# Side chains at the interface: a minibinder for an archaeal protein

The target was a polymerase nucleotidyl transferase domain-containing protein from Candidatus Woesearchaeota, and its sequence here may cover just one domain.

Target: MILNKYALLLEQFLEDYERRVHGRELTSTIPLSQKAIALSLRELEDLHVLVSEPKGTIKQYMLNRHNTSVPDLLAIAEMGRKLRFLDEHLFARPLSATSGMCVLHGSYAKAEQTRQSDLDILIIGSREKMPEHIMGIPLHPISLSEPEYVRMLQKKDRFAAGILINHIILSGAERYTRLAWRHWYGFD

Starting minibinder, 65 residues: MSEDELIARFAAHYRYMRRRAREARRRGDDPGDIRGWAFWEREALIFLRFVLNDPDIRRRQARSR

Co-folded model of the target and the binder:
Amino acid sequence: MILNKYALLLEQFLEDYERRVHGRELTSTIPLSQKAIALSLRELEDLHVLVSEPKGTIKQYMLNRHNTSVPDLLAIAEMGRKLRFLDEHLFARPLSATSGMCVLHGSYAKAEQTRQSDLDILIIGSREKMPEHIMGIPLHPISLSEPEYVRMLQKKDRFAAGILINHIILSGAERYTRLAWRHWYGFD
Amino acid sequence: MSEDELIARFAAHYRYMRRRAREARRRGDDPGDIRGWAFWEREALIFLRFVLNDPDIRRRQARSR
Repeated sequence: MILNKYALLLEQFLEDYERRVHGRELTSTIPLSQKAIALSLRELEDLHVLVSEPKGTIKQYMLNRHNTSVPDLLAIAEMGRKLRFLDEHLFARPLSATSGMCVLHGSYAKAEQTRQSDLDILIIGSREKMPEHIMGIPLHPISLSEPEYVRMLQKKDRFAAGILINHIILSGAERYTRLAWRHWYGFD
Repeated sequence: MSEDELIARFAAHYRYMRRRAREARRRGDDPGDIRGWAFWEREALIFLRFVLNDPDIRRRQARSR
């Protein structure tokens, strides 16, 4: 797997761009020592990717919402998750060629799938005809235009909000993170 | 699953996509749908060939389950 330590750290924000983290809490989820995590968070701060503030005796880190390069770095982190998912689930790889944004959700995205689980996908910004099955697994597609998805997020629709907080992006990560960035931070 | 089961699954997937593509052309479906099914057929064939030609991928997938 071609992943670096910074992408693994940025994955911690993919479910909530407003998340605040400290290095000690990440030792259970990231395969790096506490010292390596602390150094990497500091390096991301020095690069203006993260900002920090003190909270008692610890430092809390959060995304630098004023750094317009951060969405591209988050897209790289999304692609890292995609690559790990596809390494375990080769059968889903044909979906990565989907036009627009192909976003896996539901049990497969949560790693809670059974042998009877469907592949739940949201396709944003493409009207591509979808097959009923991928590799013999039932496919449960929903298609939305980009403006429809954005309007659902603005209305706090439960489905659209659920996609933000639990997903694997099989195609279109760069565009998706720009949409998510605008949603979380209110930019036009 | 075994490597043979994985290959069979990719082959069945290709045959399914090929059937759907042939049906869309025969029915005279909307040109966008015909192109869409042709795309899925081509992708399925590429992936089947990829799996057939790379035993390391077959082993990793069989083991990851």

The site had two parts. A mostly helical stretch of the target presented acidic D87 and E88, followed by nonpolar L90, F91, P94, L95 and A97. A loop running from K129 to I137 mixed charged K129 and E132 with hydrophobic P131, I134 and M135.

All structures and outcomes described here were computed, and none was measured in an experiment. Each variant was built from the best design so far, the incumbent, and compared with it. Mutations always refer to the binder.

## The binder's tail and the target's F91

The first variant, R65L, was predicted to boost binding greatly. The starting design could not be placed reliably on the target, whereas the new leucine, at the very end of the binder, rested against the target's F91. A nonpolar side chain probably covered that aromatic ring more favorably than a charged, flexible arginine could. R65L was carried forward.

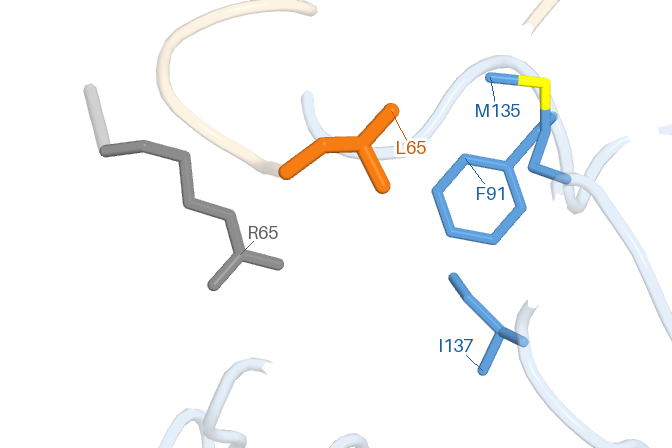
R65L near target F91, M135 and I137, with the old binder laid onto the new pose; in close-ups the old side chain is gray, the new one orange and target residues blue. Each close-up shows one of several predicted models, with close polar atoms joined by dashes; the discussion ignores those that don't recur across predictions.

## Helices 1 and 2 around the target's prolines

W40Y was expected to reduce affinity. In the binder's second helix, tryptophan had spanned both parts of the site, touching target P94 and L95 as well as P131 and I134. Tyrosine kept the prolines but lost L95 and I134, suggesting that its smaller ring could not fill the space. A new hydrogen bond from binder R60 to the backbone of target D87 did not make up the difference, and W40 stayed.

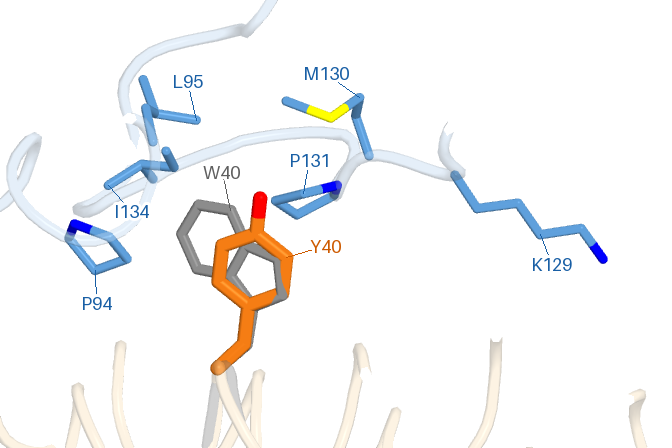
W40Y among target P94, L95, K129, M130, P131 and I134.

The next variant paired H13D with I57L, and predicted affinity increased. Aspartate preserved histidine's hydrogen bond to the backbone of target M135 and still lay against that residue, though it gave up I134. In helix 3, leucine settled onto target L90, which isoleucine had only grazed, perhaps because the different branching fitted better.

Elsewhere, binder Y16 gained a hydrogen bond to target E132, binder W40 gained one to the backbone of target K129, and binder W37 shifted from target M130 to K129. Binder D33 lost its salt bridge with that lysine. Both mutations were kept, although their contributions could not be separated.

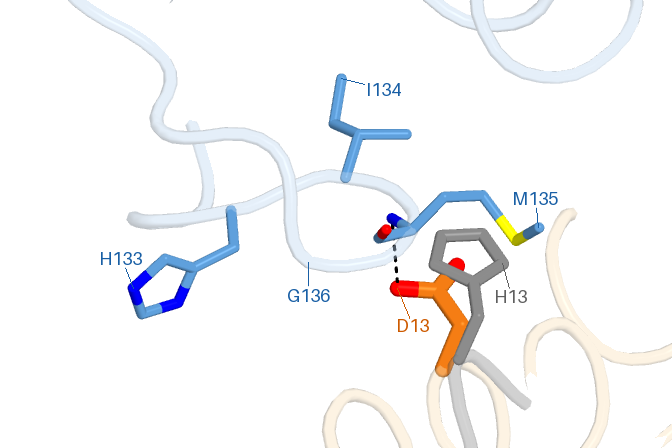
H13D beside target H133, I134, M135 and G136.

M17L produced a large predicted loss. Both methionine and leucine sat against target P131, so the contacts did not explain the result. Possibly the unbranched methionine adapted to a space in which leucine fitted poorly. The incumbent retained M17.

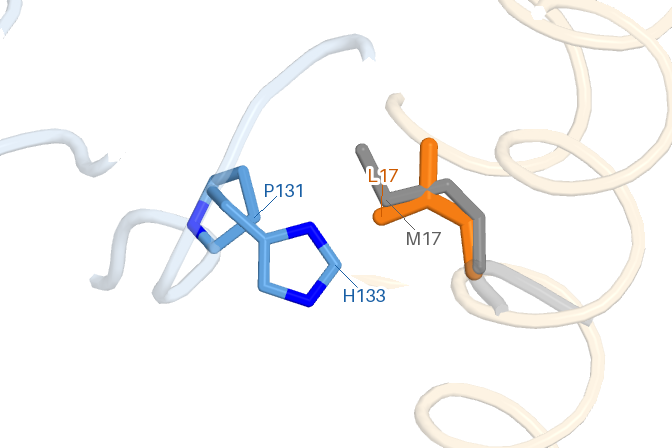
M17L beside target P131 and H133.

Together, F10I, R20Y and W40Q were predicted to destabilize the complex severely. In the incumbent, F10 had touched target M135, R20 had formed a salt bridge with target E132, and W40 had bridged the two parts of the site. The variant had no dependable pose to compare. Replacing the broad indole with a polar amide was a plausible cause, consistent with W40Y, but any of the three mutations could have contributed. None was kept.

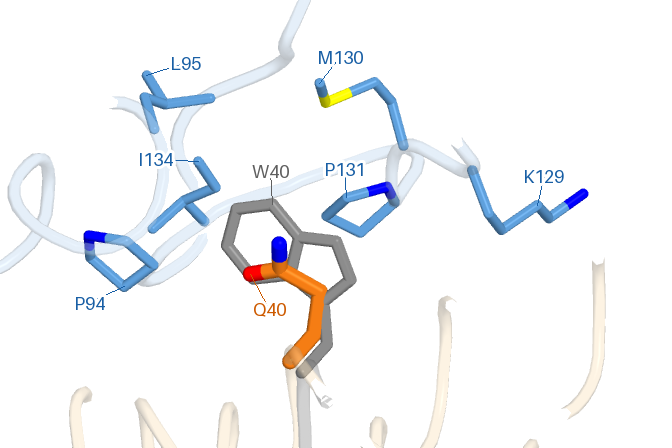
W40Q near target P94, L95, P131 and I134, with the variant laid onto the earlier design's pose.

F39Y left predicted affinity essentially unchanged. Either ring lay against target P94 and A97, and tyrosine added a hydrogen bond to the P94 backbone. Binder D33 regained its salt bridge with target K129, but that lysine lost its contact with binder W37 and its backbone bond to binder W40. The bond from binder Y16 to the side chain of target E132 also disappeared. These changes may have cancelled out, and F39 remained.

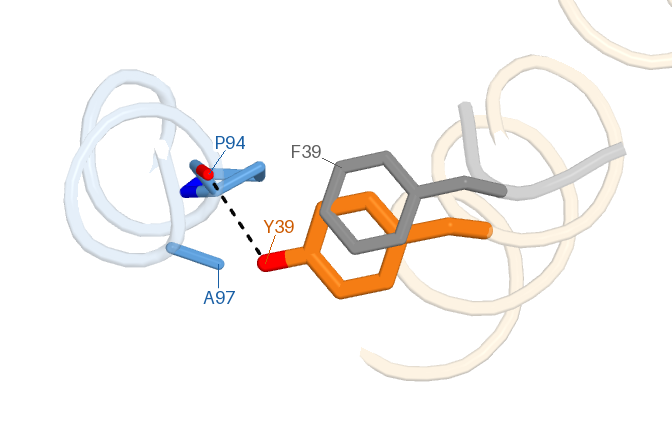
F39Y beside target P94 and A97.

## The binder's C-terminal end and the surface around target M135

Combining D13T, L57A and L65R was expected to reduce affinity sharply. Threonine held the hydrogen bond to the backbone of target M135 but no longer nestled against that residue. Alanine lost hold of target L90, which binder F50 now touched. Arginine left target F91, instead hydrogen bonding to Y108 and lying against I137. The new contacts apparently could not replace the nonpolar packing that had been surrendered, and the incumbent stood.

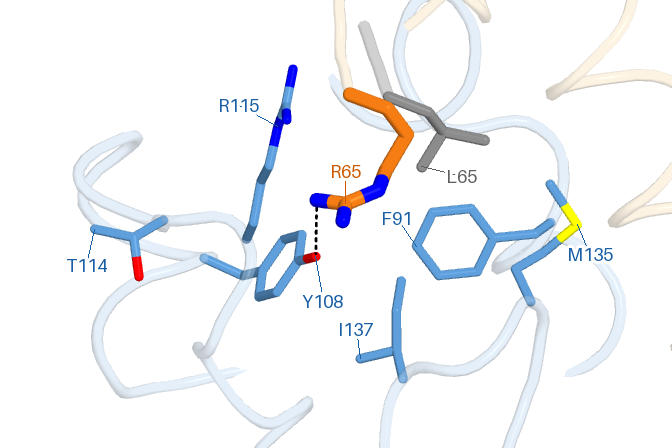
L65R among target F91, Y108, R115, M135 and I137.

D13T with S64R was predicted to diminish binding. Threonine again kept only the backbone hydrogen bond at target M135. Arginine at position 64 still touched target E88 but lacked serine's hydrogen bond to its backbone, an interaction well suited to a short side chain ending in a hydroxyl. Either loss could have mattered, and both mutations were dropped.

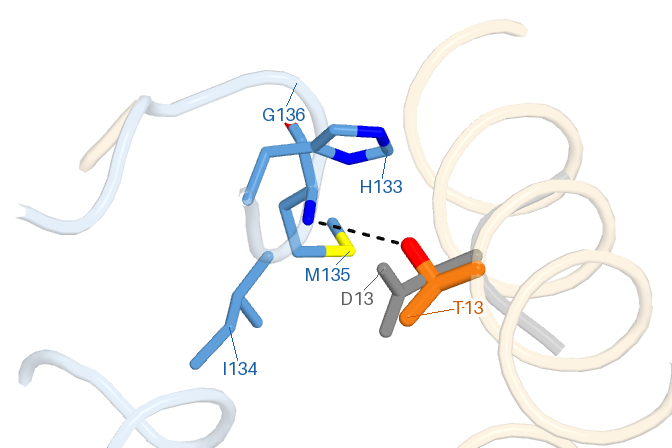
D13T beside target H133, I134, M135 and G136.

F10A was expected to enhance affinity. Even without the ring, position 10 still reached target M135. Meanwhile, binder F47 moved from target R93 and P94 onto F91 and M135, so removing bulk may have let the hydrophobic surfaces fit together better. The gain came despite binder R9 approaching the similarly charged R115 of the target. This variant became the incumbent.

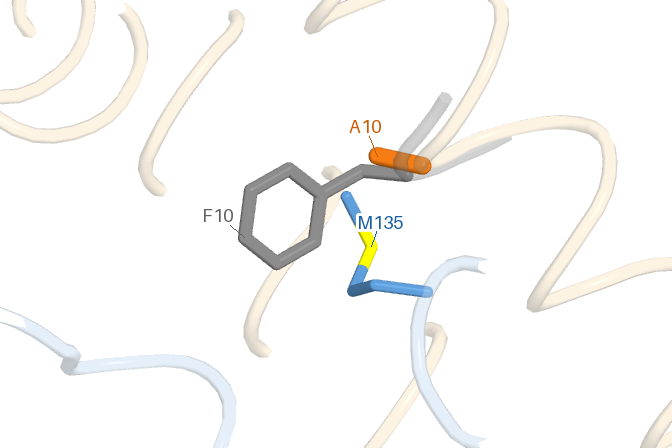
F10A beside target M135.

With S64R and L65R together, predicted affinity fell steeply. Neither arginine made lasting contact with the target, so the backbone hydrogen bond to E88 and the tail's packing against F91 both vanished. Binder F47 also slipped from target F91 back to R93 and P94, while binder F39 and E43 left P94. Adjacent positive charges may have favored solvent over this surface. S64 and L65 were retained.

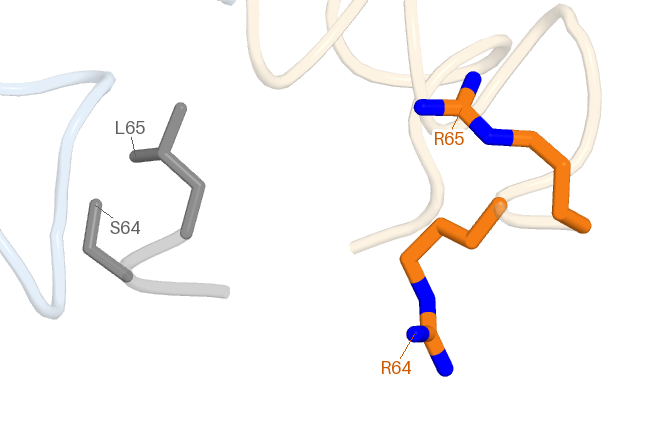
S64R and L65R, with the old binder laid onto the new pose and no target residue near enough to be drawn.

## Polar side chains along the three helices

Y16F plus Q61R was predicted to diminish binding substantially. Tyrosine had hydrogen bonded to the backbone and side chain of target E132 while resting on P131 and H133. Phenylalanine, lacking the hydroxyl, kept only H133. Glutamine had lain against target L90 and bonded to the backbones of D87, E88 and L90, whereas arginine found no stable partner.

An amide can both donate and accept hydrogen bonds, and the longer, charged arginine probably could not reproduce its geometry. Binder S64 also lost its bond to target E88. With both parts of the site disturbed, neither mutation could be blamed alone, and neither was adopted.

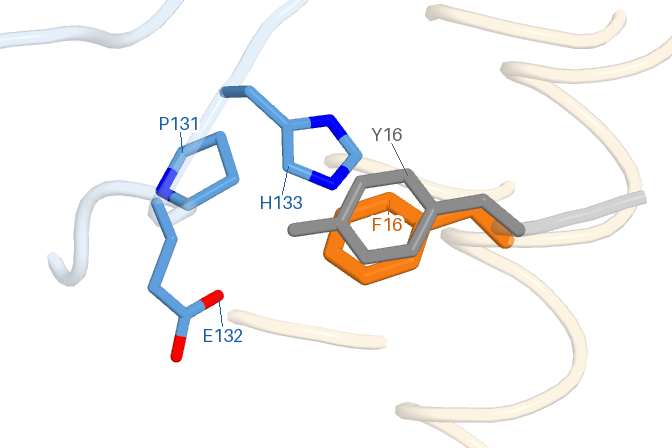
Y16F beside target P131, E132 and H133.

E43Q was predicted to destabilize the complex markedly. Glutamate had rested on target P94, but glutamine only brushed A97. Binder F39 lost P94 as well, and binder Q61 lost its hydrogen bond to the backbone of target E88. E43 had shown no salt bridge with the target, so it was unclear why removing its charge cost so much. The glutamate stayed.

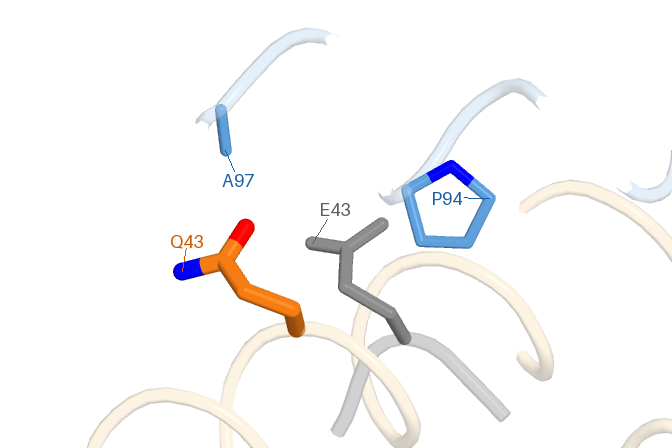
E43Q beside target P94 and A97.

## Target F91 and the neighboring loop

A variant carrying R20H, F47V and L65F was predicted to bind about as well as the incumbent. Histidine gave up arginine's salt bridge with target E132, but also its unfavorable proximity to K129. Valine kept target L90 while losing F91 and M135, and the new terminal phenylalanine covered F91, M135 and I137. The larger residue at 65 may thus have compensated for the smaller one at 47. The incumbent was not replaced.

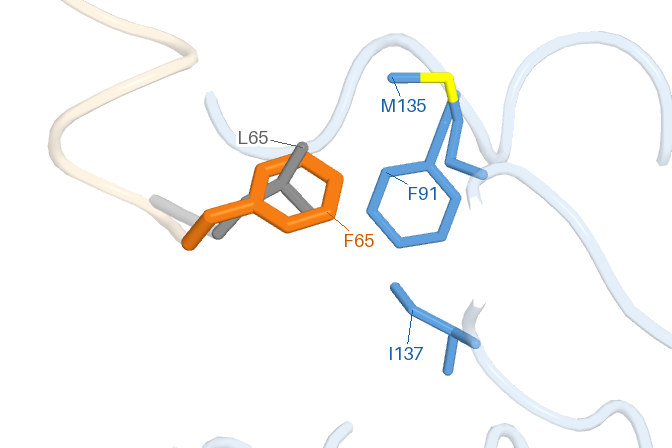
L65F beside target F91, M135 and I137.

A10W brought a predicted loss. Tryptophan touched target F91 in addition to M135, but binder F47 lost M135 and returned to R93 and P94, where it had sat when position 10 was phenylalanine. A bulky residue here seemed to compete with F47 for the same surface, so its extra contact was no advantage. Alanine was retained.

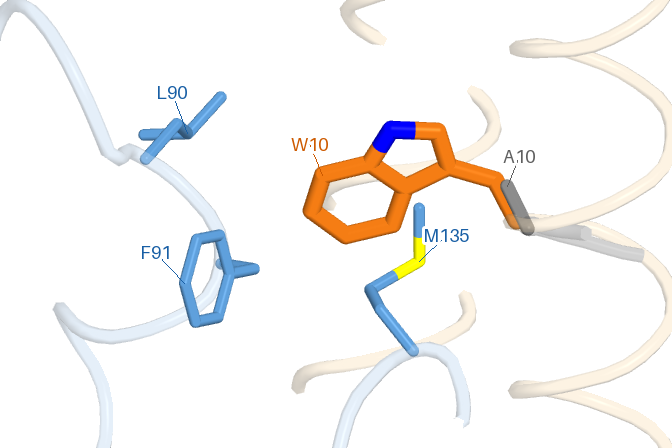
A10W beside target L90, F91 and M135.

M1Y, A10R and D13L together were expected to reduce affinity drastically. Previously, M1 had only skimmed target R115, while A10 and D13 had both met M135, with D13 bonding to its backbone. The variant could not be positioned with any certainty. Crowding at position 10 or loss of the polar side chain at 13 could have been responsible, though neither was isolated. All three mutations were discarded.

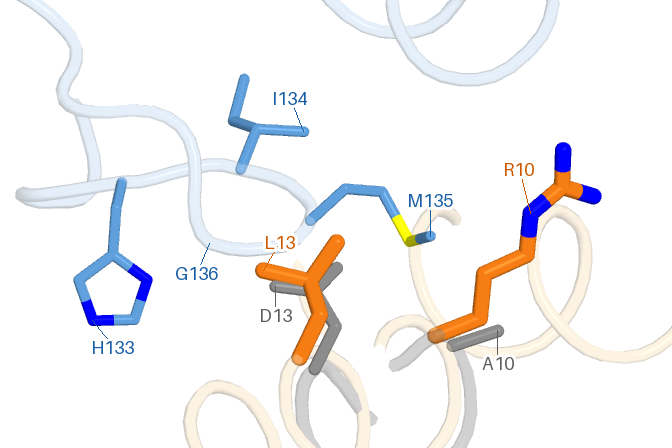
D13L and A10R near target H133, I134, M135 and G136, with the variant laid onto the earlier design's pose.

The combination of R20L, D30S and F50L was predicted to stabilize the complex. Position 20 exchanged its salt bridge with target E132 for nonpolar contact with P131, and no longer held a positive charge near K129. Binder D33 paired with that lysine and binder W37 regained target M130, although the hydrogen bonds from binder Y16 to the E132 side chain and from binder W40 to the K129 backbone were lost.

Position 30 had no persistent target contact before or after, and L50 only grazed target L90, where phenylalanine had packed. The contacts made R20L a plausible contributor, but the gain belonged to the set, and all three were kept.

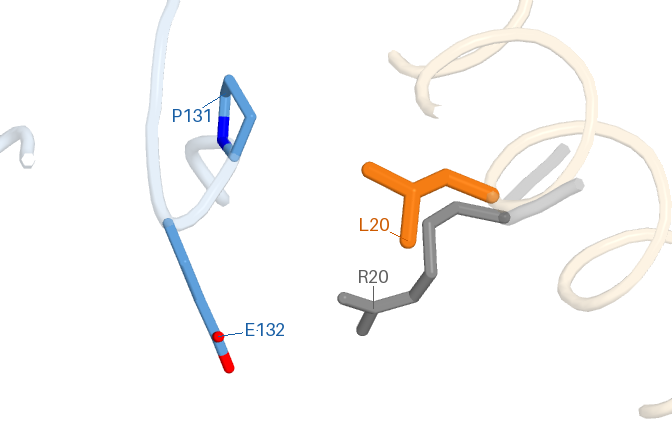
R20L beside target P131 and E132.

## What this target wants from a binder

That last variant was the best overall. It carried F10A, H13D, R20L, D30S, F50L, I57L and R65L, had a confidently modelled interface, and represented a large predicted gain over the start.

Final minibinder: MSEDELIARAAADYRYMRRLAREARRRGDSPGDIRGWAFWEREALIFLRLVLNDPDLRRRQARSL

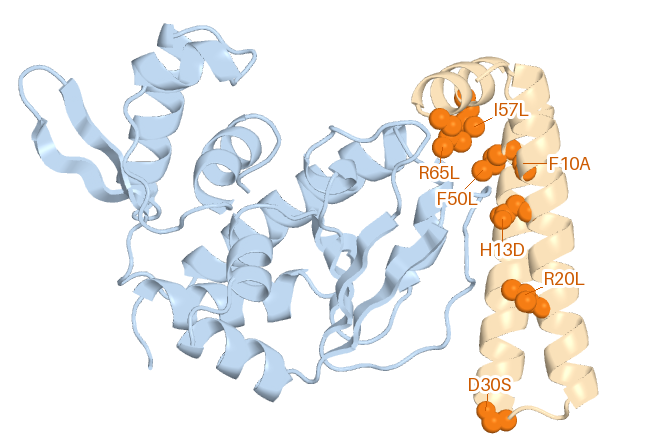
The whole final complex, with the target pale blue, the binder pale orange and side chains that differ from the start as orange spheres.

The predictions favored a nonpolar center with closely matched shapes. Binder W40 spanned target P94, L95, P131 and I134, M17 met P131, and L65 covered F91. Single mutations supported each of these choices, although phenylalanine was also tolerated at 65 in one combination. Position 10 did best with a small side chain, apparently leaving room for binder F47 against target F91 and M135. Either phenylalanine or tyrosine served at 39. Leucines at 20 and 57, facing target P131 and L90 respectively, were favored as parts of combined changes.

Around that center, the preferred designs used polar side chains to grip the target's backbone: binder D13 at M135, Y16 at E132, Q61 at D87 and L90, and S64 at E88. The evidence for these came from grouped mutations, while the preference for glutamate over glutamine at 43 was isolated. Salt bridges were a poor guide, since the pairing of binder D33 with target K129 appeared in predicted gains and losses alike.

The predictions argued against bulk at binder position 10, a smaller side chain at 40, and arginine at 65, with arginine at 61 or 64 also suspect. They further cautioned against treating similar residues as interchangeable, as both M17L and E43Q carried large predicted losses.